The surface of the putative HTH-type transcriptional regulator YybR that this binder covered was formed by helices and the strands and loops beside them. It was rich in arginine, with serines, glutamines and a few hydrophobic side chains in between. The binder was an 84-residue helical miniprotein.

Target sequence: MTRGDLFDPACPTRRLLDRIGSKWTSMVVKLLAEADPAELRFSELQRRMPGVSQKMLSVTLRALAEDGLVTRRVEGAVPPRVHYGLTELGRSLEVPLAALREWAEAHMAEIDTAAGRVS

Starting binder sequence: MSKKKAEKLLKEIEKALKEAKKAFHNAISEPELLKDYKKAAKKLLKAYKKISGKKELRKKADETSDYLAYAQGIFPKEVDDIID

Folding the sequences together gives this model.
């Protein structure tokens, strides 16, 4: 069986949606796409992601690399430097993520009003 | 921050970073020394937290962050236990 039922809790698509729904994932993919074909060091990503902890960024990058969305390249300097980029699949993921971010940005005032948040 | 305060923090992080890199190198060759590495890495993280977000020390903060990211790839359990 190569496809799951979206309404089955064990469906692989549901797991992927949970993972890529993280704001950290959206921010990482955006930043890497903007730099592409250049890569970014861990500290460069962290500096551009206010509020992200060392642990949260590391966990996010590891999960994305395990899913084949992000590359992790170790440069042989002293000390070694770690560079992150997008795979071809990761580049394709930025398209829907950008659309979702654009939708969110266009409707935040309305959403905040409905939720009782004034700003 | 004063120049004197920044210089003190810089010396602290440089010492902690040097000690952590040495302990890391030893632990790669001698896994029984992972306890020493964890201790040095915890001290490094404490010093790092004092300088993260300080514009005057950004270069050293970036260097330390990048090193921890590298070390996590080699000793993920040990580093994950001490960060956050």

All structures and effects on binding described here were predicted by computation, and none was measured in the laboratory. Each step made one change to the running best, which was initially the starting binder.

## Step 1: D62R

The change D62R, in binder helix 3, was disfavored by the calculation. The aspartate had rested against target S43 and formed a salt bridge with target R47. The variant could not be placed reliably, but reversing the charge probably turned the attraction to R47 into repulsion.

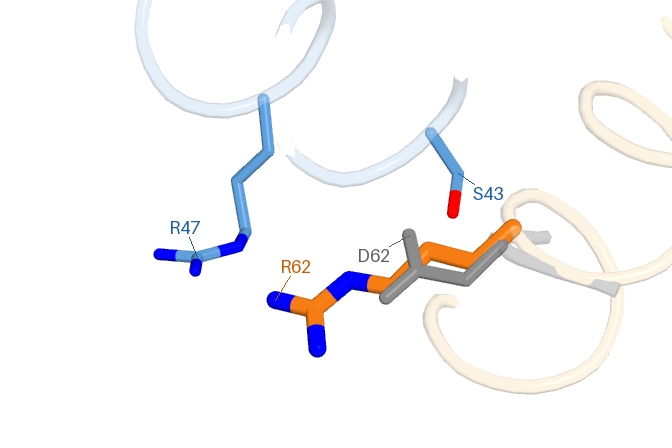
D62R beside target S43 and R47, with the old side chain in gray, the new one in orange and target residues in blue. Dashes in these pictures mark polar contacts in a single prediction; only those that persist from model to model count as bonds in the text.

## Step 2: D66S

The calculation disfavored D66S, one turn further along helix 3. The aspartate had paired with target R41 and hydrogen-bonded to both the side chain and backbone of target S43. No dependable binding geometry emerged with serine, which was presumably unable to hold this network, being shorter and uncharged.

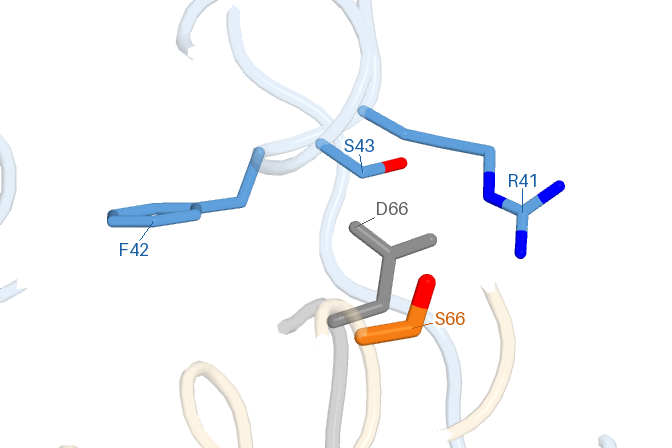
D66S laid onto the earlier design's pose, near target R41, F42 and S43.

## Step 3: A69Q

A69Q, also in helix 3, was disfavored. The alanine had sat against target F42, a nonpolar partner suited to its methyl group. The variant's position was uncertain, and a long, polar glutamine may simply not have fitted there.

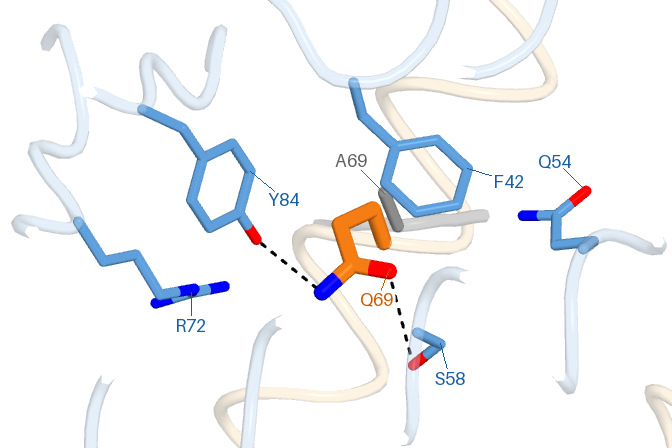
A69Q among target F42, Q54, S58, R72 and Y84.

## Step 4: Q72E

Q72E, in helix 3, was favored by the calculation and entered the running best. Glutamine and glutamate both hydrogen-bonded to target S58, so that contact did not explain the gain. The added negative charge plausibly suited the nearby target R62.

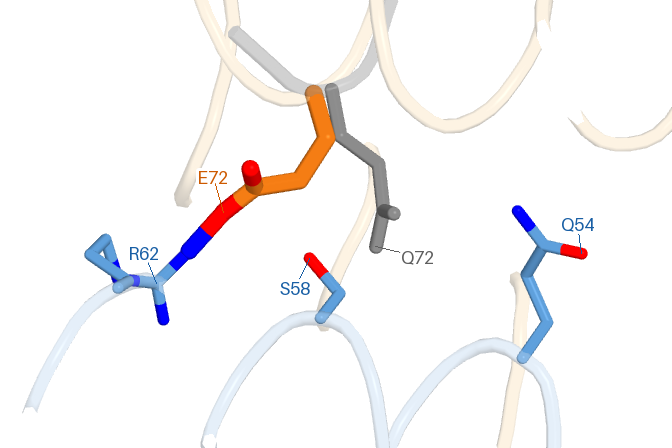
Q72E with target Q54, S58 and R62.

## Step 5: D66L

Made on the design carrying Q72E, D66L was strongly disfavored. Leucine resembles aspartate in shape but can offer neither the salt bridge to target R41 nor the hydrogen bonds to target S43, and the variant had no convincing placement. Together with D66S, this suggested that the carboxylate itself mattered.

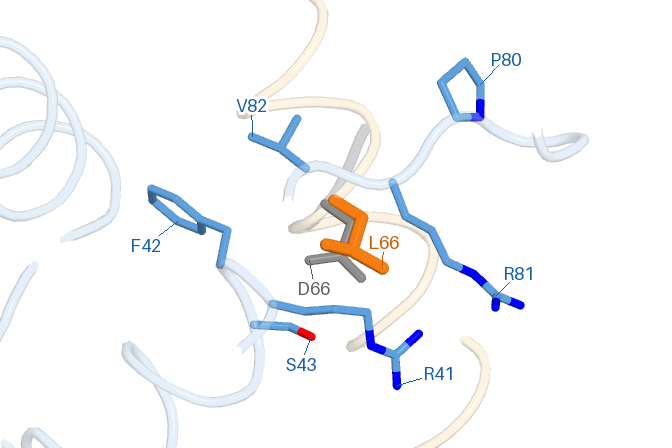
D66L overlaid on the earlier pose, with target R41, F42, S43, P80, R81 and V82.

## Step 6: Y48R

The calculation favored Y48R, in binder helix 2, and it was carried forward with Q72E. The tyrosine had hydrogen-bonded to target Q46, which the arginine only grazed in this model. Elsewhere, binder S65 gained contact with target F42, and binder Y70 gained a backbone hydrogen bond with target R72. The benefit may therefore have come from better seating of helix 3.

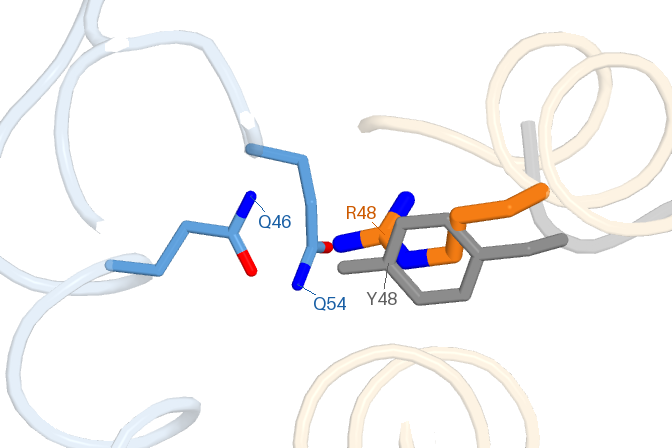
Y48R near target Q46 and Q54.

## Step 7: I83F

I83F, in binder helix 4, was essentially neutral and was not kept. The isoleucine had no persistent target contact in this comparison, whereas phenylalanine lay against target Q54 and K55. Reaching these flexible, polar side chains brought no clear predicted benefit.

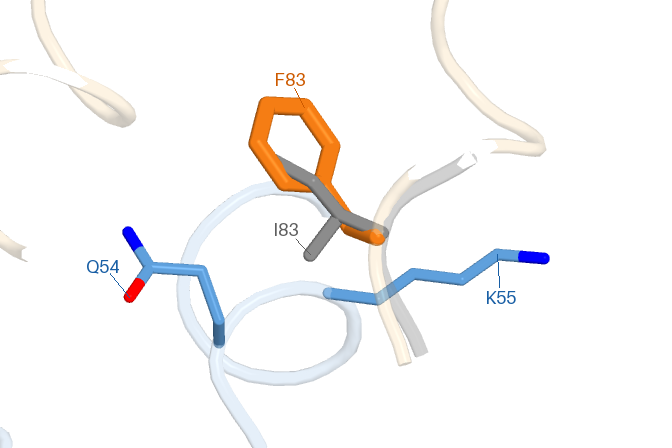
I83F alongside target Q54 and K55.

## Step 8: E72F

E72F was favored, giving a running best with arginine at binder position 48 and phenylalanine at 72. The glutamate, by then modelled in a salt bridge with target R62, gave way to a ring resting on target S58. Covering this patch may have been worth more than an exposed ion pair, which must compete with water.

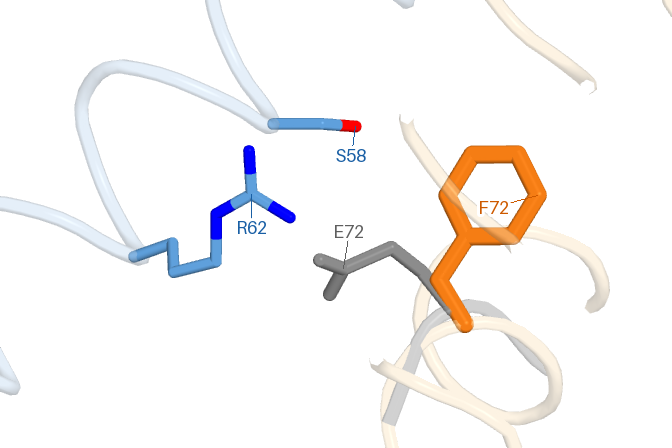
E72F next to target S58 and R62.

## Step 9: L45I

The calculation disfavored L45I in helix 2. Leucine had leaned on target Q54, while isoleucine, which branches closer to the backbone, made no lasting contact. Binder R48 lost the hydrogen bond to target Q46 that it now showed in the running best, and binder I83 left target K55. New hydrogen bonds from binder P76, D80 and D84 to target R62, K55 and S53, respectively, apparently did not compensate.

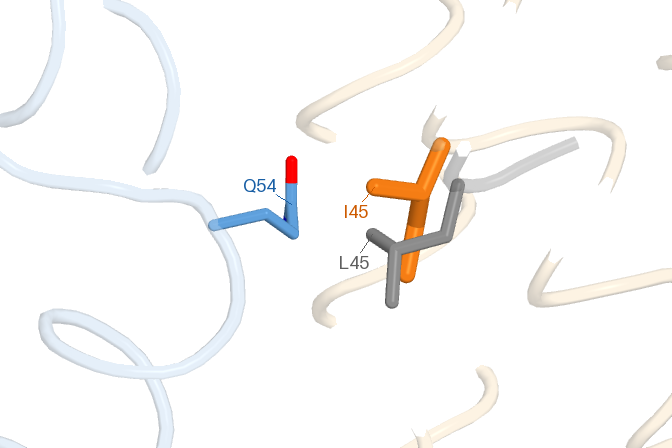
L45I beside target Q54.

## Step 10: D80N

D80N, in helix 4, was disfavored by the calculation. The aspartate had formed a salt bridge with target R62, which asparagine scarcely reached. Binder F72 and K77 picked up contacts with that arginine, while binder R48 lost its bond to target Q46. Because asparagine is about the size of aspartate, the missing charge was the likely cause.

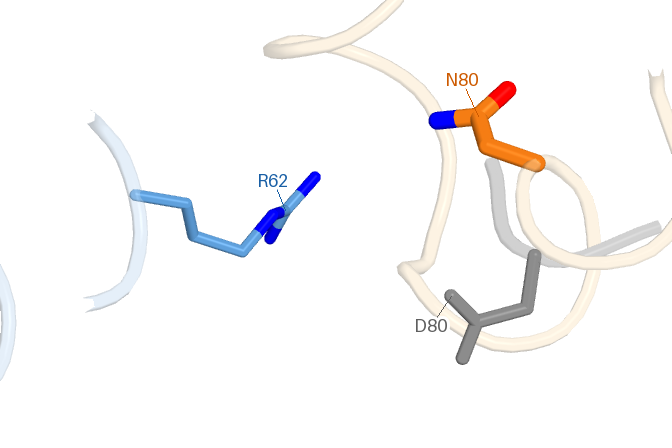
D80N near target R62.

## Step 11: A69V

The calculation strongly disfavored A69V. Alanine had combined contact with target F42 and a backbone hydrogen bond to target R72, whereas the valine variant gave no reliable complex. With both a polar and a nonpolar replacement disfavored, the constraint at this helix 3 position appeared to be size.

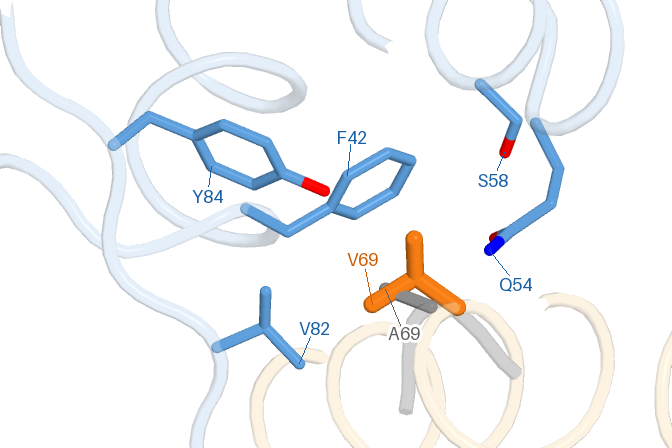
A69V among target F42, Q54, S58, V82 and Y84.

## Step 12: G73Q

G73Q, in helix 3, was disfavored by a wide margin. Glycine had only brushed target R72, while glutamine lay against it and formed a hydrogen bond, and binder F72 gained contact with target Q54. However, binder A69 lost its backbone bond with target R72, binder Y70 left target V74, and binder R48 lost its bond to target Q46. The added side chain may have wedged the helix out of position.

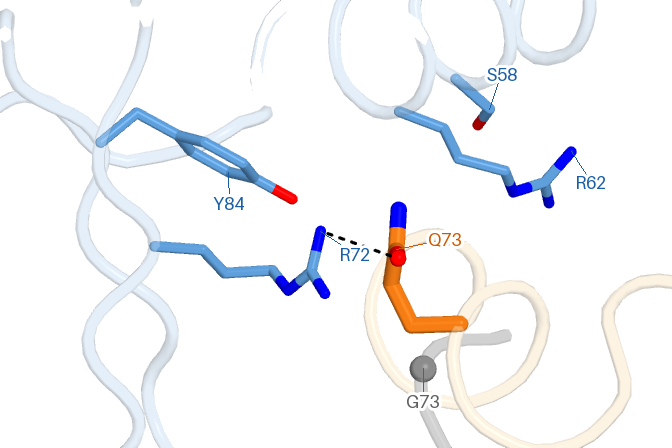
G73Q with target S58, R62, R72 and Y84.

## Step 13: S65I

S65I, in helix 3, was strongly disfavored by the calculation. The serine had touched target F42 and hydrogen-bonded to target Q46 and Q54, with a backbone bond to Q54 as well. The variant could not be positioned with confidence. Isoleucine lacks the hydroxyl and was probably too bulky for this site.

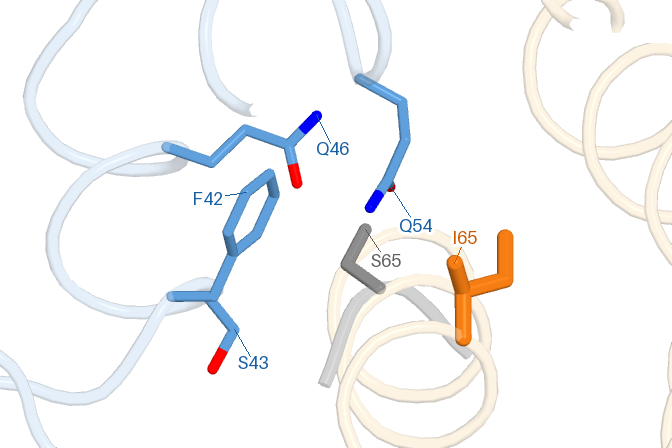
S65I laid onto the earlier pose, with target F42, S43, Q46 and Q54.

## Step 14: S65T

The calculation heavily disfavored S65T. Threonine touched target F42 and S43 but, despite its hydroxyl, made none of serine's hydrogen bonds. Binder L45 and L68 came off target Q54, and binder R48 switched from target Q46 to Q54, while binder K21 and D80 gained contacts with target P79 and K55, respectively. One extra methyl group seemed enough to shift the interface.

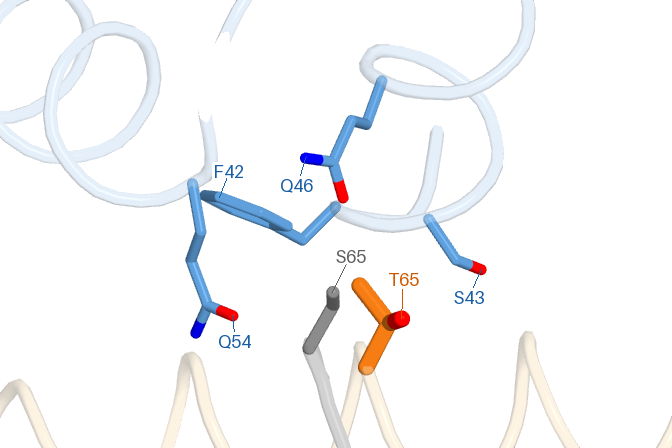
S65T beside target F42, S43, Q46 and Q54.

## Step 15: D62G

D62G was strongly disfavored. Glycine gave up the salt bridge to target R47 and most of the contact with target S43, although binder P76 gained a backbone hydrogen bond with target R62. As with D62R, the lost ion pair was a likely cause, and glycine may also have loosened helix 3.

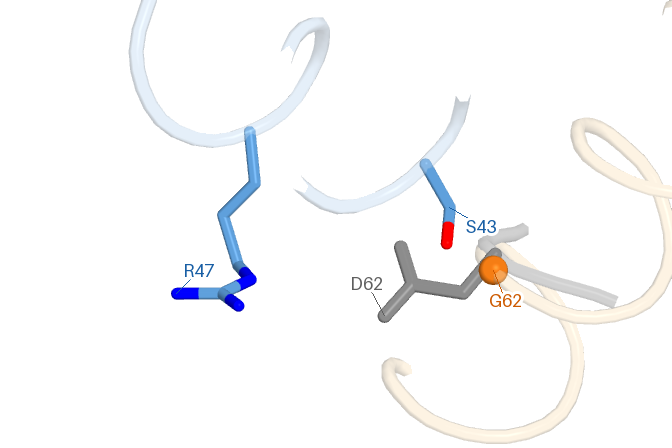
D62G near target S43 and R47.

## Step 16: L45F

L45F, in helix 2, was disfavored by a large margin. Phenylalanine still met target Q54, as leucine had, but two hydrogen bonds disappeared: binder R48 to target Q46, and the backbone bond between binder A69 and target R72. Taken with L45I, this suggested that leucine's particular shape helped seat the binder.

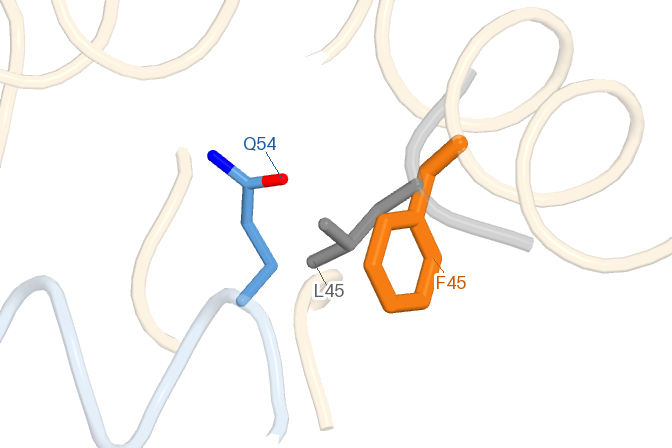
L45F next to target Q54.

## Step 17: D80T

The calculation strongly disfavored D80T in helix 4. Threonine lost the salt bridge to target R62 and found no stable partner, although binder F72 came into contact with that arginine. Both neutral replacements thus pointed to a role for the charge, though the contacts did not clearly explain threonine's larger penalty.

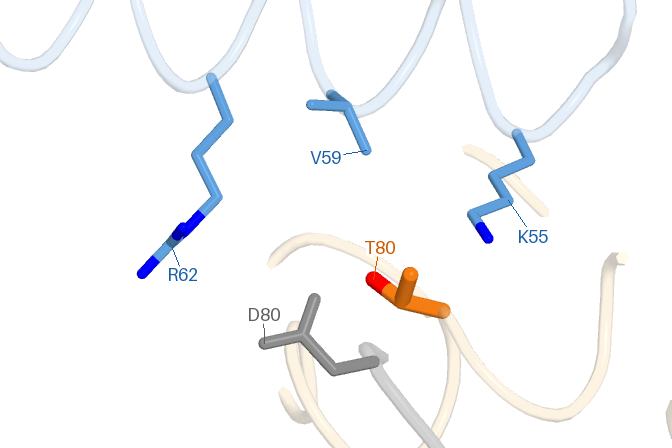
D80T with target K55, V59 and R62.

## Step 18: S65N

S65N was strongly disfavored by the calculation. Serine had bonded to target Q46 and Q54 from beside target F42, and although asparagine can also form hydrogen bonds, the variant had no trustworthy placement. Every replacement tried here was larger than serine, which suggested a tight site with exacting geometry.

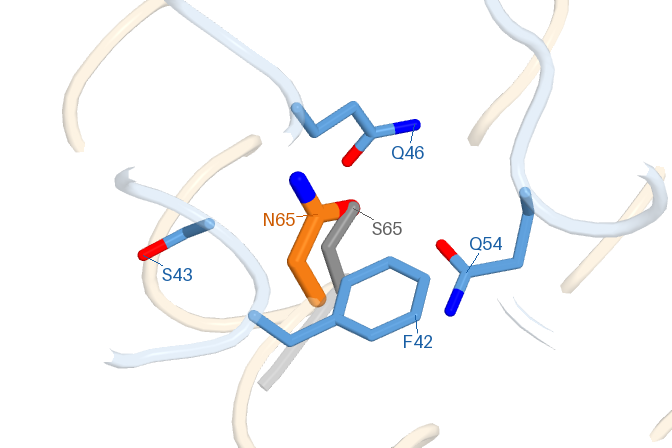
S65N overlaid on the earlier pose, near target F42, S43, Q46 and Q54.

## The final design and the target's preferences

The best design overall came from step 8. It differed from the start by Y48R/Q72F, the latter reached by way of glutamate, and the calculation strongly favored it over the starting binder. Its interface was predicted with confidence.

Final binder sequence: MSKKKAEKLLKEIEKALKEAKKAFHNAISEPELLKDYKKAAKKLLKARKKISGKKELRKKADETSDYLAYAFGIFPKEVDDIID

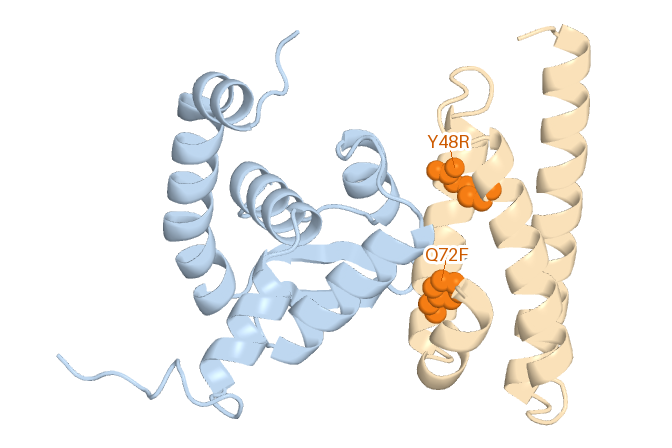
The whole final complex, with the target in pale blue, the binder in pale orange and the Y48R/Q72F side chains as orange spheres.

The predictions favored a binder that laid helix 3 closely against YybR and met its arginines with acidic side chains. Binder D62 paired with target R47, binder D66 with target R41, and binder D80, from helix 4, with target R62. Where helix 3 appeared to have little room, small residues were preferred: serine at 65 for hydrogen bonds to target Q46 and Q54, alanine at 69 against target F42, and glycine at 73 beside target R72.

Around this core, the predictions favored phenylalanine at binder position 72 over target S58, arginine at 48 near target Q46, and leucine at 45 against target Q54. Binder L68 also touched target Q54, and binder Y70 covered target V74, P80 and V82, although neither was varied. The changes to avoid, by these predictions, were removing any of the three aspartates, enlarging binder positions 65, 69 or 73, and reshaping the leucine at 45. New contacts were no assurance of better predicted binding, especially when they came at the expense of existing ones.